Client: The target is a DUF2635 domain-containing protein from Enterobacteriaceae: MKKHIKPAREGLNVRKPDGLHLSPAGETTTVTAFWLRRQAQGDVVITTIQPATENTLAESRPARLVKEK

My starting antibody Fv, numbered sequentially along each chain, is: VH: QVQLVQSGAEVKKPGSSVKVSCKASGGTFRDSGISWVRQAPGQGLEWMGGIDPFPRMPNYAQKFQGRVTITADESTSTAYMELSSLRSEDTAVYYCARFHDDEDDDAESSGDYFDIWGQGTTVTVSS VL: QSALTQPASVSASPGQSITISCTGTSSDVGYEFPVSWYQQHPGKAPKLLIFDNNKRPSGVSHRFSGSKSGNTASLTISGLQAEDEADYYCASVNINGEDVFGTGTKVTVL

The predicted pose of the binder on its target:
Amino acid sequence: MKKHIKPAREGLNVRKPDGLHLSPAGETTTVTAFWLRRQAQGDVVITTIQPATENTLAESRPARLVKEK
Amino acid sequence: QVQLVQSGAEVKKPGSSVKVSCKASGGTFRDSGISWVRQAPGQGLEWMGGIDPFPRMPNYAQKFQGRVTITADESTSTAYMELSSLRSEDTAVYYCARFHDDEDDDAESSGDYFDIWGQGTTVTVSS
Amino acid sequence: QSALTQPASVSASPGQSITISCTGTSSDVGYEFPVSWYQQHPGKAPKLLIFDNNKRPSGVSHRFSGSKSGNTASLTISGLQAEDEADYYCASVNINGEDVFGTGTKVTVL
Repeated sequence: MKKHIKPAREGLNVRKPDGLHLSPAGETTTVTAFWLRRQAQGDVVITTIQPATENTLAESRPARLVKEK
Repeated sequence: QVQLVQSGAEVKKPGSSVKVSCKASGGTFRDSGISWVRQAPGQGLEWMGGIDPFPRMPNYAQKFQGRVTITADESTSTAYMELSSLRSEDTAVYYCARFHDDEDDDAESSGDYFDIWGQGTTVTVSS
Repeated sequence: QSALTQPASVSASPGQSITISCTGTSSDVGYEFPVSWYQQHPGKAPKLLIFDNNKRPSGVSHRFSGSKSGNTASLTISGLQAEDEADYYCASVNINGEDVFGTGTKVTVL
């Protein structure tokens, strides 16, 4: 499953398993156990692959609008 | 051919700590994650935590958070698990197991799996 | 959730096939999280049988096969032999990236 993975806050340097740094804007890549652990530890945020329509309401459903394709 | 050899059996008193070693040979330790899995007598397998291949990030099961410390020493190709504040319920066989992300050959291939296991270290906690 | 649910025991005669289920929540054994399977003989360390739901490592018999559908993974042992008598565990990853083992299944060859 591929999703968007980005550093949890601006300026945070996150290393990838291949040795390179995760792009500050994030990258689309496979969600692995490594990335789930990084999210649980507060280093990254993993979101569905879709345009950023996020606001302060978490129950906003941009993902379902994209998935209805 | 990678092998994992663990330190010998331990008998401990409640309230003390134990540190189990897991030495890798025959392969590249730097490319391997190491997990620790225990098994109480007559019980199933229980993941305690591990340390990632790269970067070397320790990870702990919530049940053991605050009591377990997992480290790796690259110069000796050895991983360690230390469990503190031992209780009789901690009596178990403790295994180390290798994992690494060796796969990019399939789309959904992304979980941990433990392809090589140490022989186990029996830790007995009794007064 | 700290464990995936497996039947406690399964038995069959030599030459028969058995299937062991492994069921978790949608966050443990869903389509996003692959399952692995391990065999453990008494007094021995576990041995990997299946990874990535259905892949066999080199040296594992083709009598072992794995599948996953929804929140349930399955291990099938065909052509059951005496040496297959052992404990079997599934494992997967939860939403926090923690590895979770199943409750274990004792296979008895009658």

How does it sit?

Consultant: It centres on the target helix spanning A33 to Q41. VH CDR2 engages F34, R37, R38, Q41 and the loop around P17, while VH CDR3 reaches M1, T32, A33 and R37. VL lines the helix and reaches K3. All structures and binding effects here are computed predictions, not measurements.

Client: That design is our reference. Round one is VH F54Y/VL G97L. F54 rests on target P17 and G19, and G97's backbone hydrogen-bonds to target R37. In what direction, if any, does binding move?

Consultant: Sharply downward, the prediction says. No reliable pose emerges, so contacts cannot show which mutation is responsible.

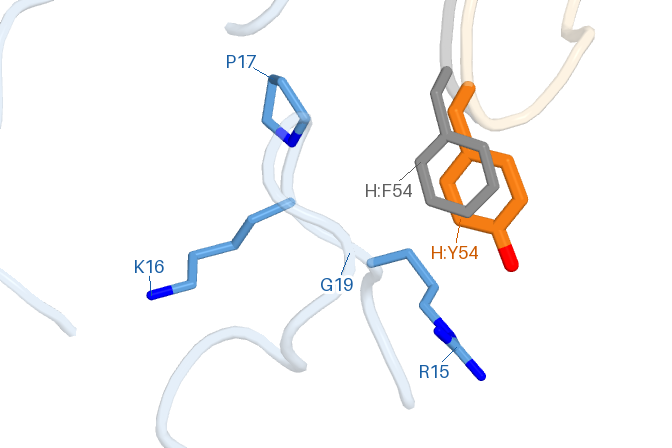
VH F54Y overlaid on the reference pose, with the old side chain gray, the new one orange, and target R15, K16, P17 and G19 blue. Here and below, any dashes link polar atoms that lie close in one sampled model; the text counts only contacts that most of the models share.

Client: Round two is VH P55W/VL G97D. P55 touches target R15 and F34, and G97 bonds to R37. Positive, negative or null for affinity?

Consultant: Strongly negative, by prediction, with no dependable pose. Either site may lack room for a larger residue.

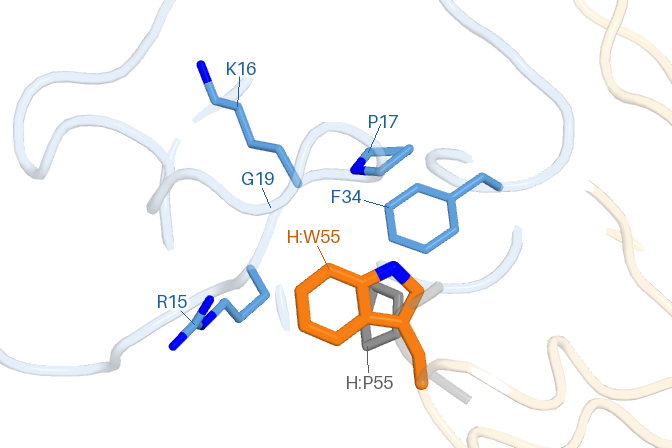
VH P55W overlaid on the reference pose, near target R15, P17 and F34.

Client: Round three is VH F54I/S110A. F54 covers the target's P17 loop, while S110 touches T32 and pairs backbones with A33. What is the net effect?

Consultant: A predicted net loss. The pose shifts, I54 merely grazes the loop, and A110 keeps T32 but loses the A33 bond. VH E108's hydrogen bond to target M1 also goes. Isoleucine may cover this loop less well than a flat ring.

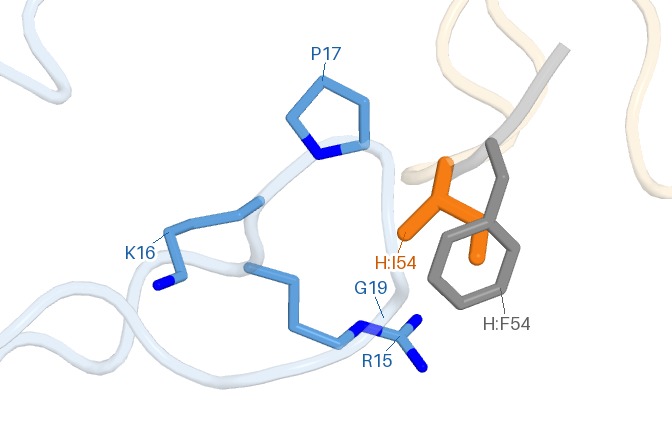
VH F54I beside target R15, K16, P17 and G19.

Client: Round four is VH F54I/D112V, changing that ring and an aspartate salt-bridged to target R37. Helps, hurts or neutral?

Consultant: It is predicted to hurt badly. The pose is uncertain, though losing ring packing and a charge pair together is a plausible cause.

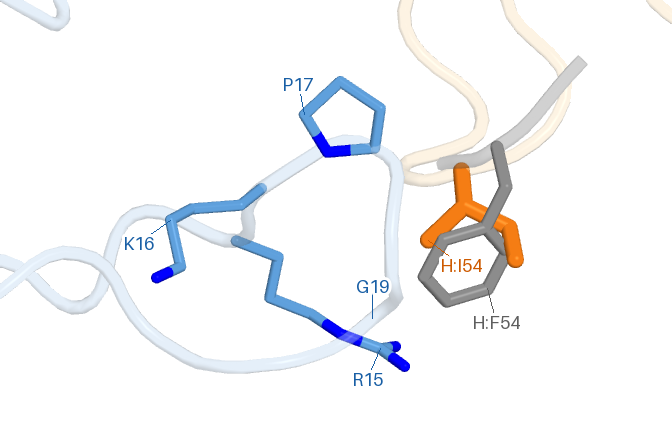
VH F54I with target R15, K16, P17 and G19.

Client: Round five is VH D112V/VL E32G. These acids pair with target R37 and K3, respectively. Is it likely to be harmful?

Consultant: Yes, harm is expected. V112 only skims target A33 and R37, and G32 has no steady partner. VH D101 takes up R37 and VH F54 gains R15, but VH E108, VH S110 and VL G97 lose hydrogen bonds. The losses seem to outweigh the compensation.

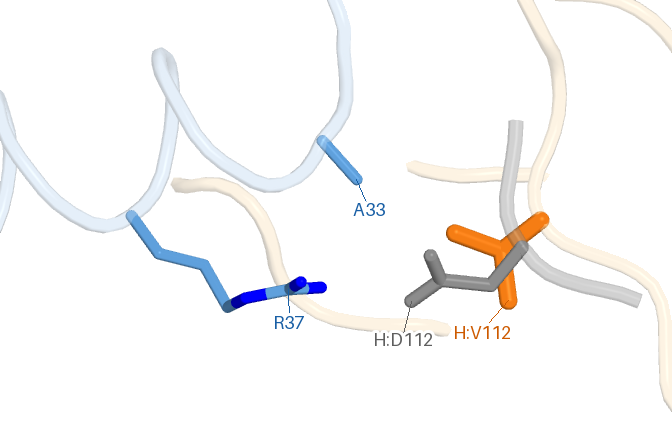
VH D112V beside target A33 and R37.

Client: Round six is VH P55Q/M57S. P55 meets target R15 and F34, and M57 lies against R38. A gain or a loss?

Consultant: A predicted loss. In a shifted pose, Q55 bonds to R15's backbone and contacts F34 and R38, while S57 only brushes target Q41. The new bond may not repay losing proline's rigidity and methionine's packing.

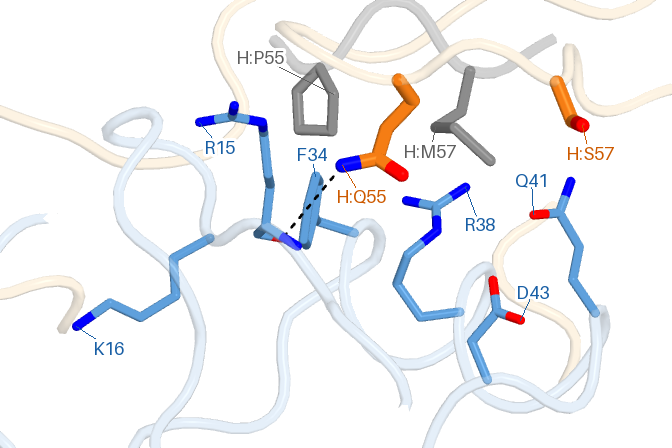
VH P55Q/M57S among target R15, F34, R38 and Q41.

Client: Round seven is VH F54I/N59D. F54 sits on the target's P17 loop, while N59 touches R37 and hydrogen-bonds to R38 and Q41. Which way, if any, does binding move?

Consultant: Downward, as modelled. D59 forms salt bridges with both arginines and keeps Q41, but the pose moves and I54 retains only P17. Lost ring packing could be masking a reasonable charge match.

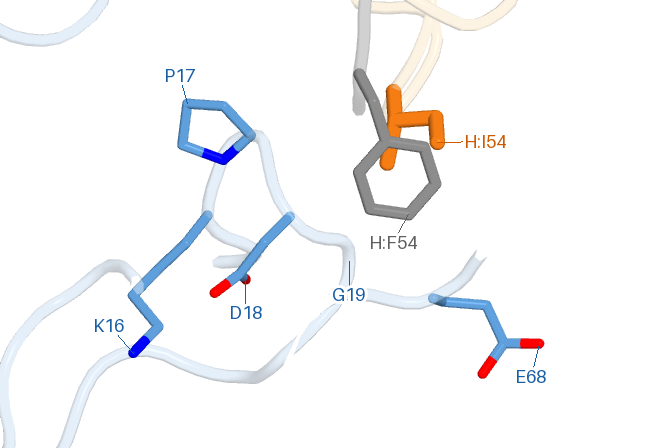
VH F54I near target P17, D18 and G19, with the old binder overlaid on the new pose.

Client: Round eight is VH M57D/VL N96F, at residues touching target R38 and A40, respectively. Positive, negative or null?

Consultant: Negative, the prediction suggests. F96 still meets A40, but D57 hardly reaches R38, the pose shifts, and VH P55 leaves target R15. Position 57 may suit nonpolar contact with arginine's stem better than charge pairing.

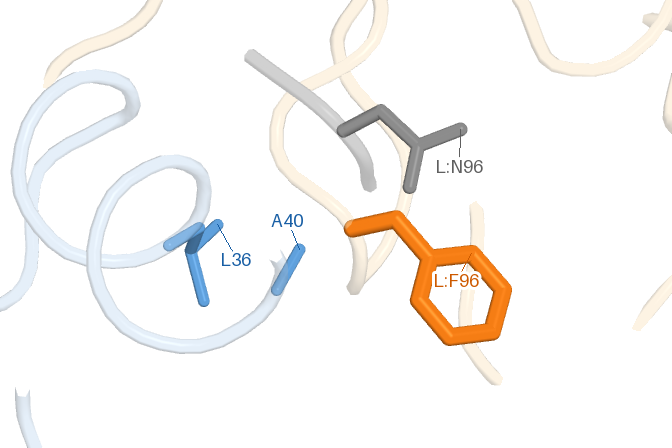
VL N96F beside target L36 and A40.

Client: Round nine is VL I95K/N96W. I95 grazes target L36, and N96 rests on A40. What is the net effect?

Consultant: A net loss in computed binding. Both new side chains only skim the helix. VL Y31 and F33 gain packing, but VH E108 loses its bond to target M1. Tryptophan's bulk apparently finds no pocket.

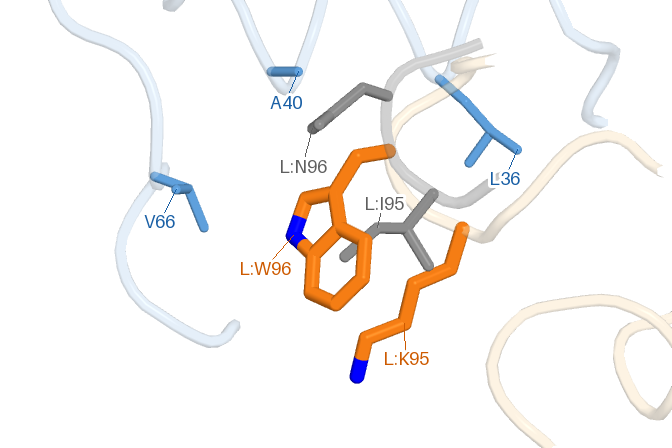
VL I95K/N96W near target L36, A40 and V66.

Client: Round ten is VH N59V/D112L. N59 bonds to target R38 and Q41, and D112 pairs with R37. Helps, hurts or neutral?

Consultant: It hurts greatly in the prediction, leaving no trustworthy pose. Removing both polar side chains probably leaves this charged patch short of partners.

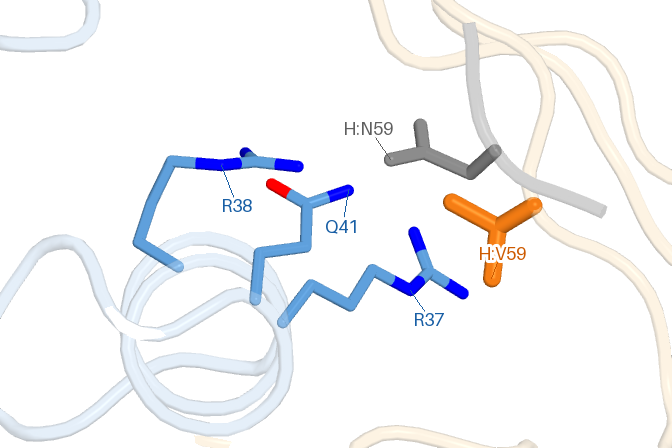
VH N59V with target R37, R38 and Q41.

Client: Round eleven is VH F54G/VL N96Y. F54 contacts target P17 and G19, and N96 contacts A40. Is harm likely?

Consultant: Yes, weaker binding is predicted. Y96 keeps A40, but G54 scarcely meets P17, and VH E108's bond to target M1 disappears. Glycine presumably leaves the loop uncovered.

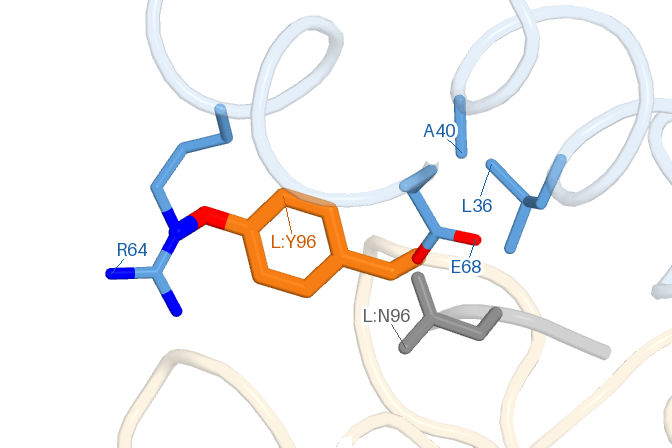
VL N96Y near target L36, A40, R64 and E68.

Client: Round twelve is VH D52E/M57I. D52 touches target F34 and salt-bridges R37 and R38, while M57 leans on R38. A gain or a loss?

Consultant: A predicted gain, and this becomes the reference. Both positions keep their partners and VH F54 adds target R15, although VH E108 loses a bond to M1. Glutamate's reach may improve the charge pairing, or the less flexible isoleucine may fit more snugly. Their contributions cannot be separated.

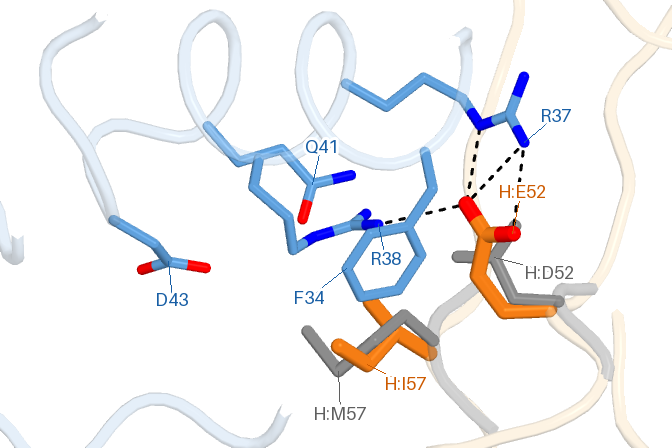
VH D52E/M57I among target F34, R37, R38 and Q41.

Client: Round thirteen is VH H100E/A107G. H100 has no lasting target contact, and A107 brushes target M1 and T30. Which way, if any, does binding move?

Consultant: Predicted binding stays about level, so the reference stands. Neither new residue holds the target, which may explain it, although VL E32 picks up target M1.

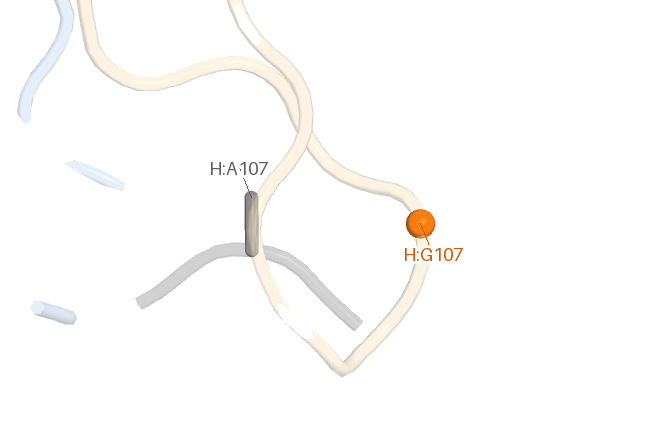
VH A107G, with the old binder overlaid on the new pose and no target residue close enough to draw.

Client: Round fourteen is VH F54I/A107G. F54 now covers target R15, P17 and G19, while A107 skims M1 and T30. Positive, negative or null?

Consultant: Negative for predicted affinity. I54 makes only glancing contact, and G107 has no steady partner. The missing ring is again the likelier cause.

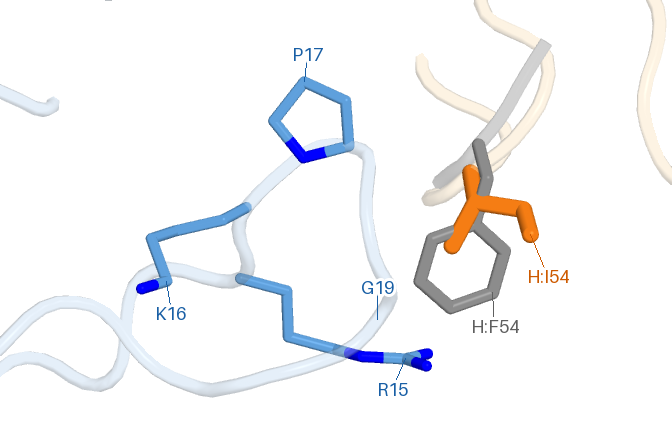
VH F54I near target R15, K16, P17 and G19.

Client: Round fifteen is VH A107G/D112V. A107 grazes target M1 and T30, and D112 salt-bridges R37. What is the net effect?

Consultant: A net gain in predicted binding, making this the reference. G107's backbone bonds to T30. V112 only brushes target A33 and R37, while VH D101 takes over the salt bridge and bonds to A33's backbone. VH S110 releases target T32 and A33, and VH E108 loses its backbone pairing with M1.

Glycine's flexibility may let the loop settle around D101 once D112 is gone. Both mutations also appear in poorer variants, so the benefit seems to depend on context.

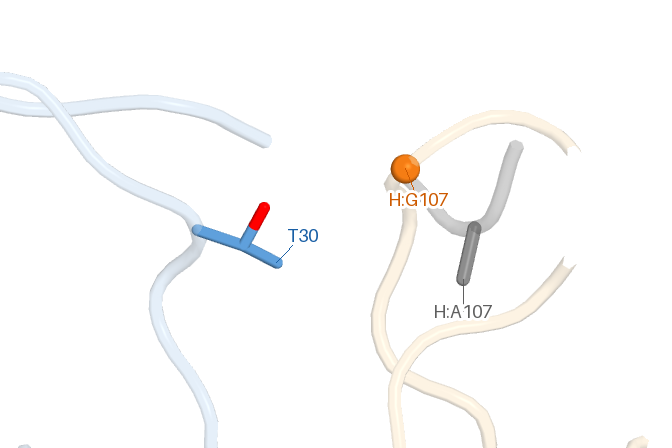
VH A107G beside target T30.

Client: Round sixteen is VH S109E/VL F33A. S109 lightly touches target T30 through T32, and F33 lies against T32, A33 and L36. A gain or a loss?

Consultant: A loss, as computed. Neither replacement keeps steady contact, and the pose shifts. VH S110 regains target T32, but that probably cannot replace a ring covering the start of the helix.

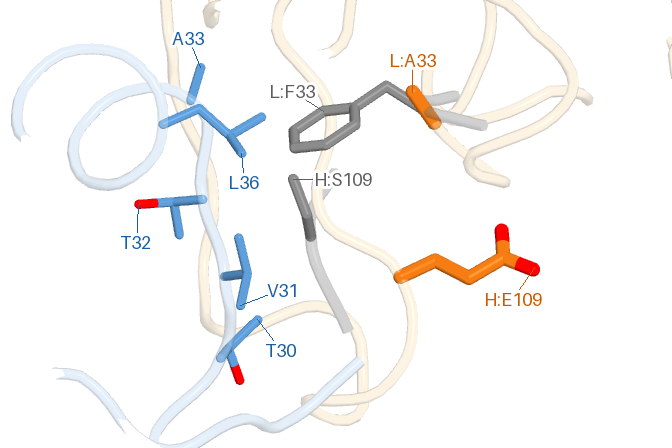
VH S109E/VL F33A near target T30, T32, A33 and L36.

Client: Which design is best overall?

Consultant: The one carrying VH D52E/M57I/A107G/D112V, predicted to bind far better than the start, with a confidently modelled interface: VH: QVQLVQSGAEVKKPGSSVKVSCKASGGTFRDSGISWVRQAPGQGLEWMGGIEPFPRIPNYAQKFQGRVTITADESTSTAYMELSSLRSEDTAVYYCARFHDDEDDDGESSGVYFDIWGQGTTVTVSS VL: QSALTQPASVSASPGQSITISCTGTSSDVGYEFPVSWYQQHPGKAPKLLIFDNNKRPSGVSHRFSGSKSGNTASLTISGLQAEDEADYYCASVNINGEDVFGTGTKVTVL

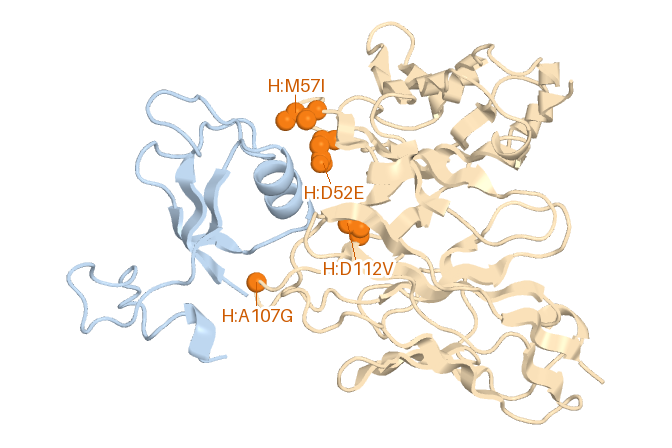
The final complex, with the target pale blue, the binder pale orange, and side chains that differ from the start as orange spheres.

Client: What does this target want from a binder?

Consultant: The predictions favor acidic and polar partners for target R37, R38 and Q41, supplied by VH E52, N59 and D101, with nonpolar VH I57 alongside. They favor aromatic rings on either flank: VH F54 on the target's P17 loop, and VL F33 on T32, A33 and L36. VH P55 adds compact packing, and glycines at VH 107 and VL 97 offer backbone hydrogen bonds.

Because the mutations come in pairs, individual blame is tentative. Still, the predictions argue against removing those rings, enlarging VH P55 or VL G97, making VH 57 small and polar, or putting aromatics at VL 96. They favor giving up the acid at VH 112 only where another acid takes over target R37 and the loop gains a hold on T30.